# Substitutions in a minibinder against a DUF47 family protein

The target was a DUF47 family protein from Thermoprotei.

Target sequence: MSYADVIRNVSNALKNDLELSNLIQRTFRLDRHSLIRIMGKTTTTAYRRIHEQLAATIDRAIEKLRKGERDKGLDESERSEILLDLSRSLILIEYQRARDQISQDVANILINVINGLLDSVRQREINVDDLRKIFERGRALIDTFAVIAYEYGR

Starting binder: SNAAIRRMLNTLKELAEDMIAILRRQGDGEDNDEKLRELERIYDEAEELSRRAREDDDDDDDDDDDDIDEIFEEFRDLADELRDVFQ

Predicted structure:
């Protein structure tokens, strides 16, 4: 599996549990050289720092979505806050890449995860339970790369 | 650098558009009109910053790193203003 395959499969992995499990397993099965290349100059510390921010953003959104499940709908104010938090995350990723704190490959993976979450929140027809599951899969994806960064980060 | 700035600015424009769509679905009202004007101002500011970033890319590369820090602070300020629309 190549870097291009990882990027292409992020959207699918957000949509269902089997695709998520497959992507995680195939990512851990990449050869050492491929994982080192993906990390590039990204240090373990730099990834941990951005991971903490993204995880907090996703967790806050999941909390709002759990409330929305109980209330049978997501409040428009809470939807706006989720959109804001995800957009701030995209801005942060672009900033850290521009400052050379994370590699292009790491940035693109994270951008694809956050954009997938944004696209899902924008879907007015999607039920709140399905949206929460998408966010949980997004959390699992960024956690996968926290493990990769621990093993292969500079 | 300028590609990153353009993507950051596009992110803010898309956020403003999302929030405008939410307010328009909620219907008419004096409070909504004021919020819509604020969102449109933020969108226009992001567009202006994007145009300036393209012009600077044509002139000189020496200060790109310092410029990205300043632009990031402006994005943070604009995002805070967007949060206030629904508070």
């Amino acid at each position: 599996m190549s870097y291009a395959d990882v990027i292409r499969n992020v959207s699918n992995a957000l949509k269902n549990d089997l695709e998520l499990s497959n992507l995680i397993q195939r990512t851990f099965r990449l050869d050492r050289h491929s994982l080192i290349r993906i990390m590039g100059k990204t240090t373990t510390t730099a990834y941990r720092r951005i991971h903490e921010q993204l995880a907090a953003t996703i967790d806050r959104a999941i909390e709002k979505l759990r409330k929305g499940e109980r209330d049978k709908g997501l409040d428009e104010s809470e939807r706006s806050e989720i959109l804001l938090d995800l957009s701030r995350s995209l801005i942060l990723i672009e900033y850290q890449r521009a400052r050379d704190q994370i590699s292009q490959d790491v940035a693109n993976i994270l951008i694809n995860v956050i954009n997938g979450l944004l696209d899902s929140v924008r879907q007015r027809e999607i039920n709140v339970d399905d949206l929460r599951k998408i966010f949980e899969r997004g959390r699992a994806l960024i956690d996968t790369f926290a493990v990769i960064a621990y093993e292969y980060g500079r | 650098s300028n590609a990153a700035i353009r993507r950051m600015l596009n992110t803010l424009k898309e956020l403003a558009e999302d929030m405008i769509a939410i307010l328009r679905r909620q219907g008419d009202g004096e409070d909504n009109d004021e919020k819509l004007r604020e969102l449109e101002r933020i969108y226009d500011e992001a567009e202006e910053l994007s145009r300036r970033a393209r012009e600077d890319d044509d002139d000189d590369d020496d200060d790109d790193d310092d410029d990205i820090d300043e632009i990031f602070e402006e994005f943070r300020d604009l995002a805070d203003e967007l949060r206030d629309v629904f508070q």

All structures and binding outcomes were computed rather than measured.

## 1. Binder positions 83 and 86

Predicted binding after Arg83 to Glu and Phe86 to Pro deteriorated sharply, and the starting design remained the running best. In helix 3, Arg83 had formed a salt bridge with target Glu81, and Phe86 had rested on target Ser80. The variant could not be placed reliably. Charge reversal near target Glu81 or helix disruption by proline may have been responsible.

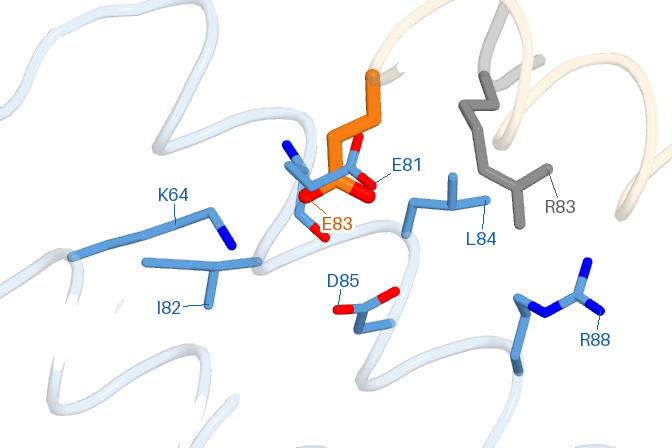
Arg83 to Glu overlaid on the earlier pose near target Glu81, Leu84 and Arg88, with the old side chain gray, the new one orange and target residues blue. The close-ups each come from a single predicted structure, whose polar contacts are dashed; only those that persist from model to model count as bonds in the text.

## 2. Binder positions 11, 25 and 86

With Thr11 to Ile, Arg25 to Tyr and Phe86 to Leu, modelled binding got better, and all three substitutions were carried forward. In helix 1, Ile11 kept threonine's contacts with target Ser87, Leu90 and Ile91, offering this largely nonpolar patch a more hydrophobic partner. Tyr25 removed a positive charge beside target Arg124 and lay against both that residue and target Glu76. Leu86 only grazed target Ser80. The individual contributions were not separated.

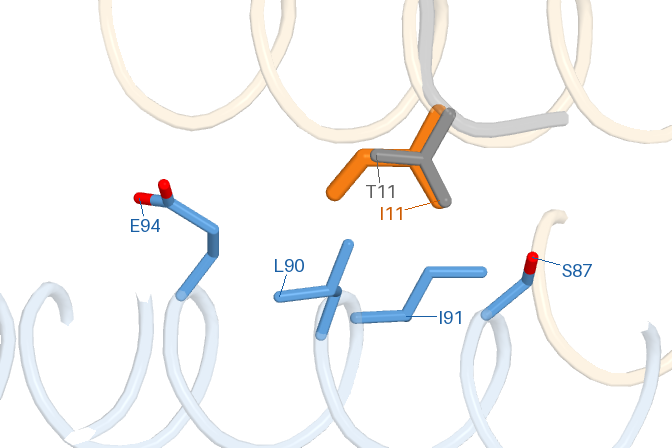
Thr11 to Ile beside target Ser87, Leu90 and Ile91.

## 3. Binder position 26

When introduced into the running best, Gln26 to Glu greatly impaired predicted binding and was discarded. Both side chains, in helix 1, touched target Glu76, so the added negative charge probably caused repulsion. Binder Glu14 also lost its salt bridge to target Arg122.

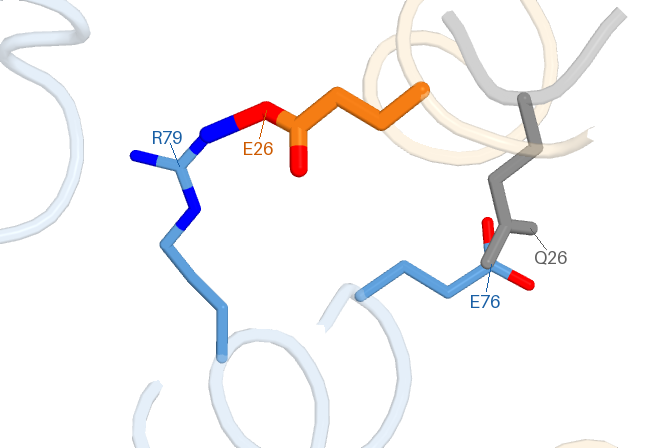
Gln26 to Glu near target Glu76 and Arg79.

## 4. Binder positions 4 and 83

For the variant with Ala4 to Tyr and Arg83 to Tyr, expected affinity rose, making it the running best. Early in helix 1, Tyr4 settled against target Ala98, which alanine had scarcely reached. Tyr83 gave up the salt bridge to target Glu81 but lay against target Leu84 and Arg88. Either ring may have helped by covering more surface.

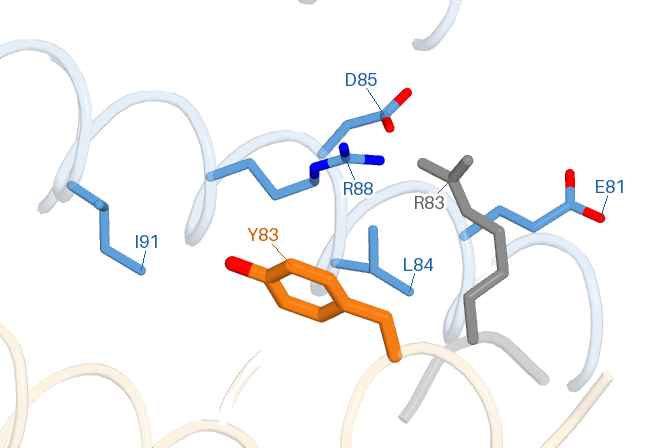
Arg83 to Tyr near target Glu81, Leu84 and Arg88.

## 5. Binder positions 4 and 11

Calculations indicated that Tyr4 to Leu with Ile11 to Tyr strongly disfavored complex formation, and neither was kept. No dependable binding mode emerged. Leucine may have covered target Ala98 less well, or tyrosine may have been too bulky for the patch at target Leu90 and Ile91.

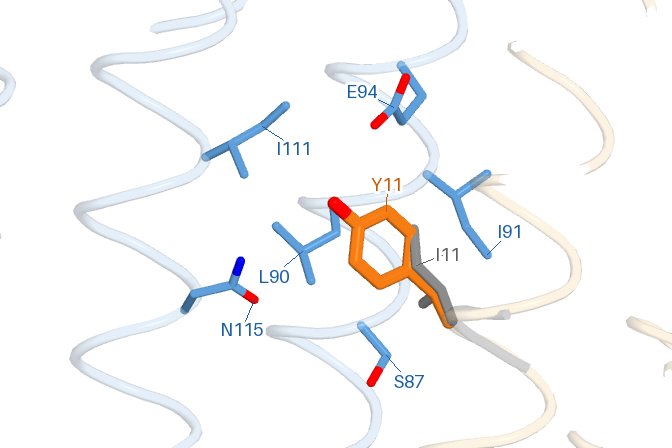
Ile11 to Tyr overlaid on the earlier pose near target Ser87, Leu90 and Ile91.

## 6. Binder positions 7, 15 and 72

Predicted binding after Arg7 to Gln, Leu15 to Ile and Phe72 to Ile deteriorated markedly, and the set was dropped. Arg7 had paired with target Glu94, Leu15 had sat against target Leu83, Leu84 and Ser87, and Phe72 had met target Tyr95. The variant's placement was uncertain, so the lost charge, altered branching and missing ring all remained possible causes.

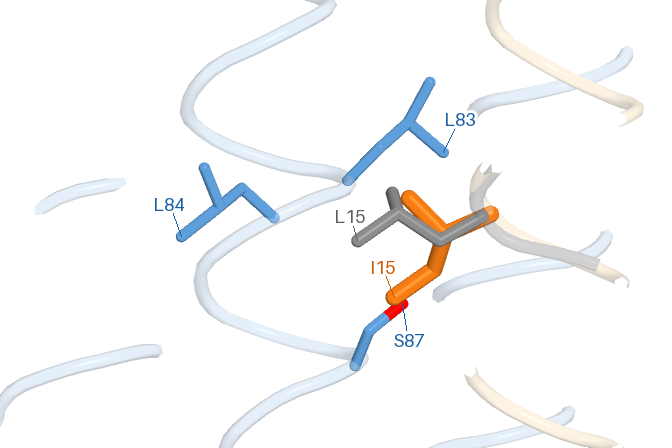
Leu15 to Ile overlaid on the earlier pose beside target Leu83, Leu84 and Ser87.

## 7. Binder positions 12 and 15

With Leu12 to Met and Leu15 to Pro, modelled binding got much worse, and the running best was unchanged. Leu12 had only brushed target Ile91, whereas Leu15 lay at the center of the interface. Proline may have distorted helix 1, although no trustworthy complex was available to show this.

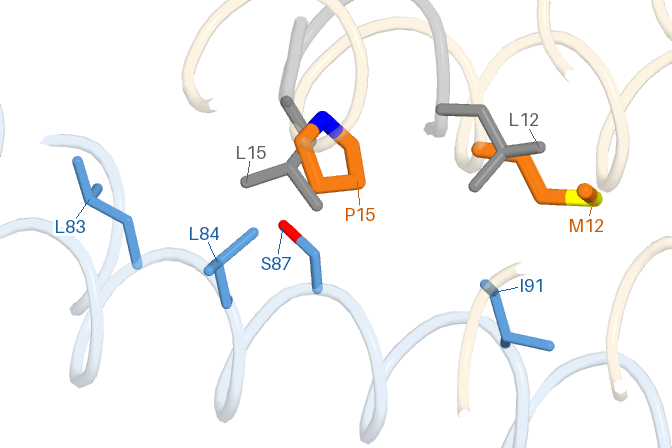
Leu15 to Pro and Leu12 to Met near target Leu83, Leu84, Ser87 and Ile91.

## 8. Binder position 14

Introduced alone, Glu14 to Val severely impaired predicted binding and was not retained. Glu14 had formed a salt bridge with target Arg122, and the variant had no well-defined position on the target. Short, nonpolar and beta-branched, valine may have suited neither these polar surroundings nor helix 1.

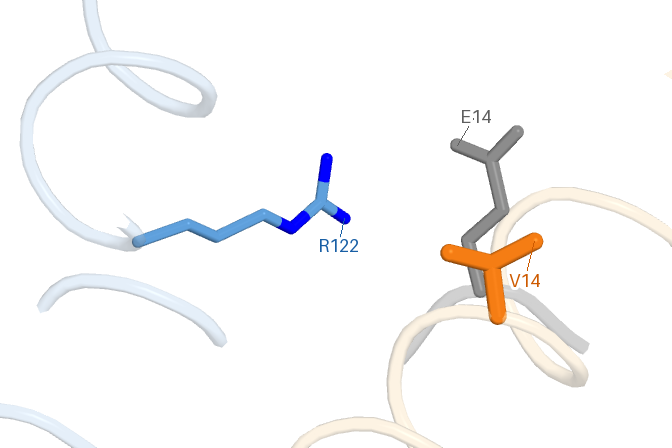
Glu14 to Val near target Arg122.

## 9. Binder positions 25 and 86

For the variant with Tyr25 to Gln and Leu86 to Gln, expected affinity fell steeply, and both were set aside. The arrangement of the complex was unresolved. Because Leu86 had made little contact, loss of the ring against target Glu76 and Arg124 was a plausible but untested explanation.

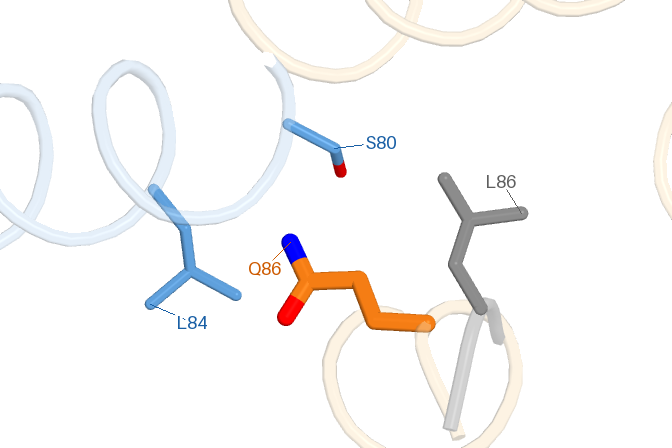
Leu86 to Gln overlaid on the earlier pose near target Ser80 and Leu84.

## 10. Binder positions 7, 11 and 14

Calculations indicated that Arg7 to His, Ile11 to Leu and Glu14 to Tyr together heavily disfavored complex formation, so the running best stood. No credible complex was obtained. The substitutions removed the charged partners of target Glu94 and Arg122 and reshaped the side chain facing target Leu90 and Ile91, any of which could have mattered.

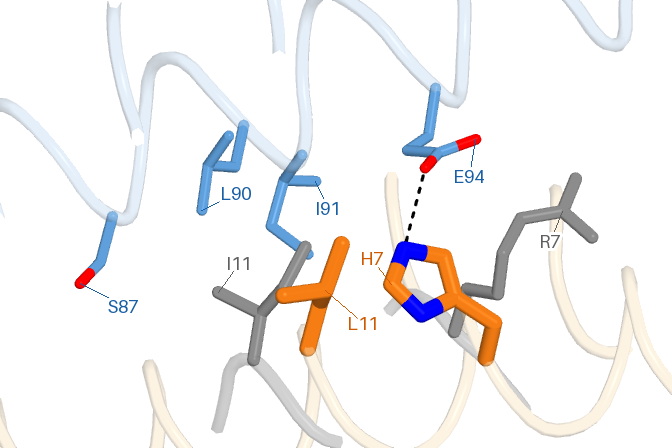
Ile11 to Leu and Arg7 to His near target Leu90, Ile91 and Glu94.

## 11. Binder positions 22, 75 and 83

Predicted binding after Ile22 to Arg, Phe75 to Gln and Tyr83 to Leu deteriorated greatly, and none was adopted. Ile22 had touched target Arg79 and Ser80, Phe75 had covered target Ile91, and Tyr83 had met target Leu84 and Arg88. The variant could not be positioned with confidence. Repulsion from target Arg79 or the loss of either ring may have contributed.

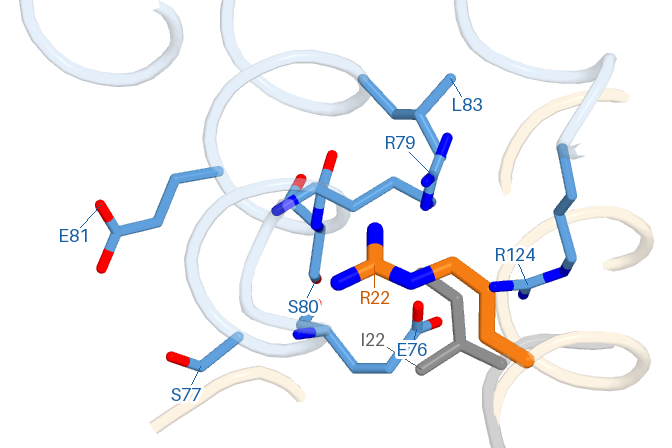
Ile22 to Arg overlaid on the earlier pose near target Arg79 and Ser80.

## 12. Binder positions 12 and 15

With Leu12 to Tyr and Leu15 to Phe, modelled binding got far worse, and the pair was discarded. The rings may have crowded the space beside target Leu83, Leu84 and Ile91, although the binding geometry was too uncertain to confirm this.

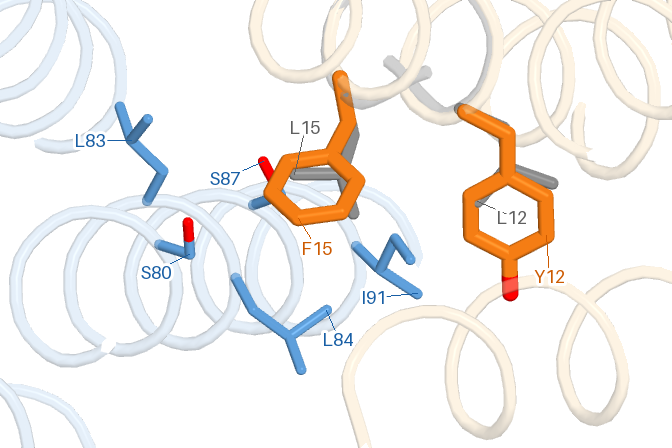
Leu15 to Phe and Leu12 to Tyr near target Leu83, Leu84 and Ile91.

## 13. Binder positions 4, 83 and 86

Introduced together, Tyr4 to Phe, Tyr83 to Gln and Leu86 to Tyr greatly impaired predicted binding and were not kept. Phe4 added contact with target Glu94 and Tyr95, Gln83 hydrogen-bonded to target Arg88, and Tyr86 reached target Glu76 and Ser80. However, binder Ile22, Tyr25 and Phe75 lost contact with target Ser80, Glu76 and Ile91, respectively. This mixed exchange did not clearly explain so large a decline.

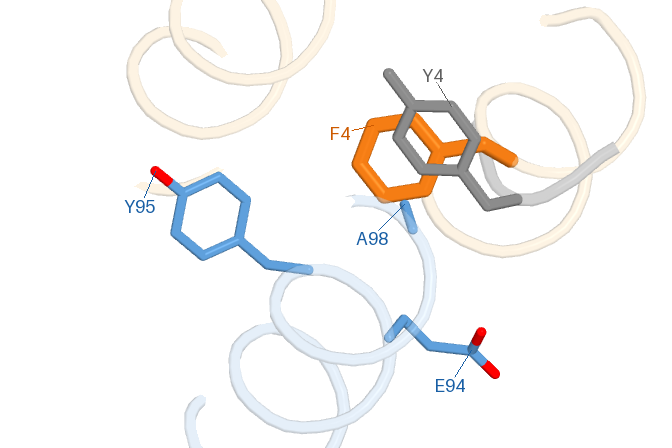
Tyr4 to Phe beside target Glu94, Tyr95 and Ala98.

## 14. Binder positions 4, 14 and 18

For the variant with Tyr4 to Leu, Glu14 to His and Asp18 to Glu, expected affinity fell sharply, leaving the running best in place. Asp18 had touched target Leu83 and, like Glu14, formed a salt bridge with target Arg122. Lengthening one acid and replacing the other may have disturbed this site, but no reliable complex emerged, and the ring at target Ala98 had also been removed.

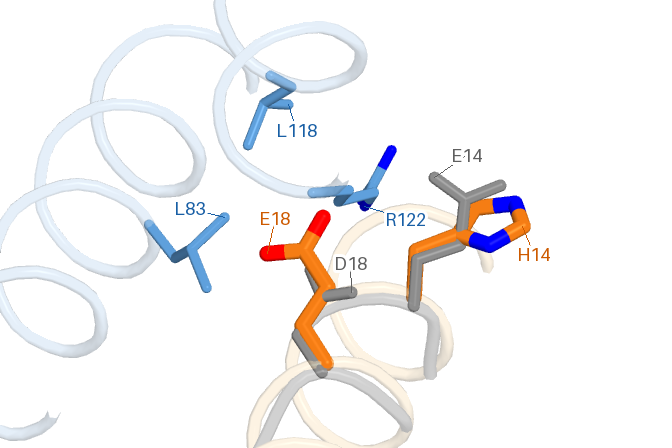
Asp18 to Glu and Glu14 to His overlaid on the earlier pose near target Leu83 and Arg122.

## 15. Binder position 76

Calculations indicated that Arg76 to Met favored complex formation, and this variant became the running best. In helix 3, Arg76 had made no consistent target contact, whereas Met76 nestled against target Arg88 and Ile91. A flexible, uncharged side chain probably suited this spot by adding nonpolar contact without repelling the target's arginine. Binder Met8 and Ile68 also gained contact with target Tyr95, while binder Tyr83 lost its contact with target Arg88.

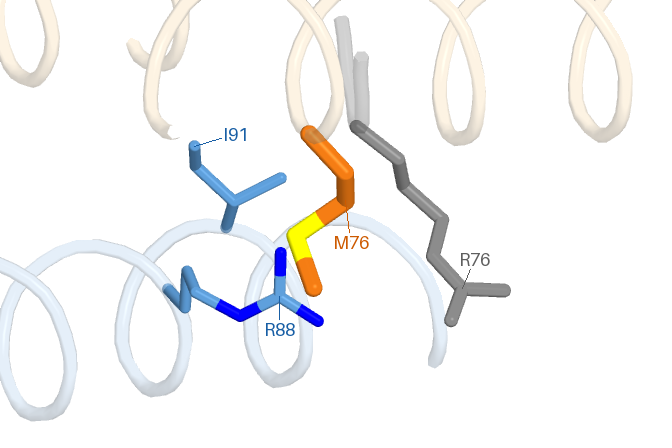
Arg76 to Met beside target Arg88 and Ile91, with the old binder overlaid on the new pose.

## 16. Binder position 14

Predicted binding after Glu14 to Arg remained comparable, and the running best kept Glu14. Arg14 lay against target Arg122 despite their like charges, so the salt bridge appeared dispensable. Taken with the valine result in step 8, this suggested that a long, polar, helix-compatible side chain mattered more than the sign of its charge.

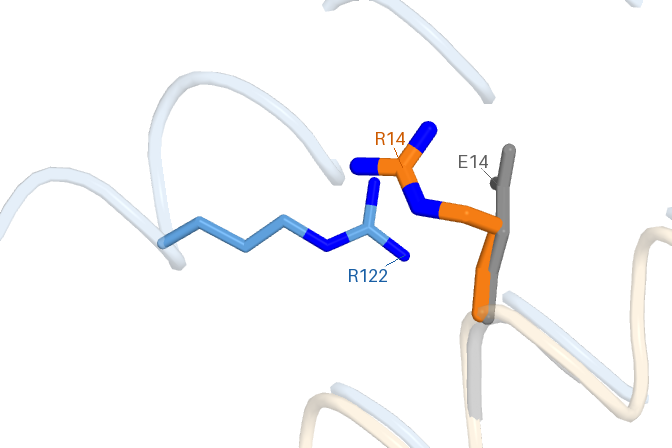
Glu14 to Arg beside target Arg122.

## Final design

The best design combined the substitutions from steps 2, 4 and 15. It was predicted to bind far better than the starting design, with a confidently modelled interface.

Final binder: SNAYIRRMLNILKELAEDMIAILRYQGDGEDNDEKLRELERIYDEAEELSRRAREDDDDDDDDDDDDIDEIFEEFMDLADELYDVLQ

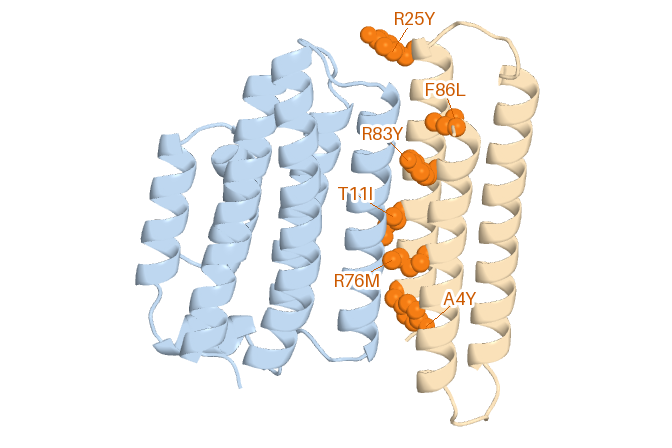
The final complex, with the target pale blue, the binder pale orange and side chains that differ from the start shown as orange spheres.

## What the predictions favored

The predictions favored nonpolar coverage of the target helix running from Leu83 to Tyr95. Binder Met8, Ile11 and Leu15 supplied this from helix 1, and Ile68, Phe72, Phe75 and Met76 from helix 3, converging largely on target Ile91 and Tyr95. Tyrosines at binder positions 4, 25 and 83 covered the margins. Of the retained substitutions, only Met76 was tested alone.

Salt bridges bordered this core, joining binder Arg7 to target Glu94, binder Glu14 and Asp18 to target Arg122, binder Asp69 to target Arg99, and binder Asp80 to target Arg88. Binder position 14 accepted either charge, while position 26, facing target Glu76, favored neutral glutamine.

The clearest features to avoid were glutamate at binder position 26 and valine at position 14. Combined substitutions also argued, less directly, against helical prolines and against replacing binder Arg7, Ile11 or Leu15.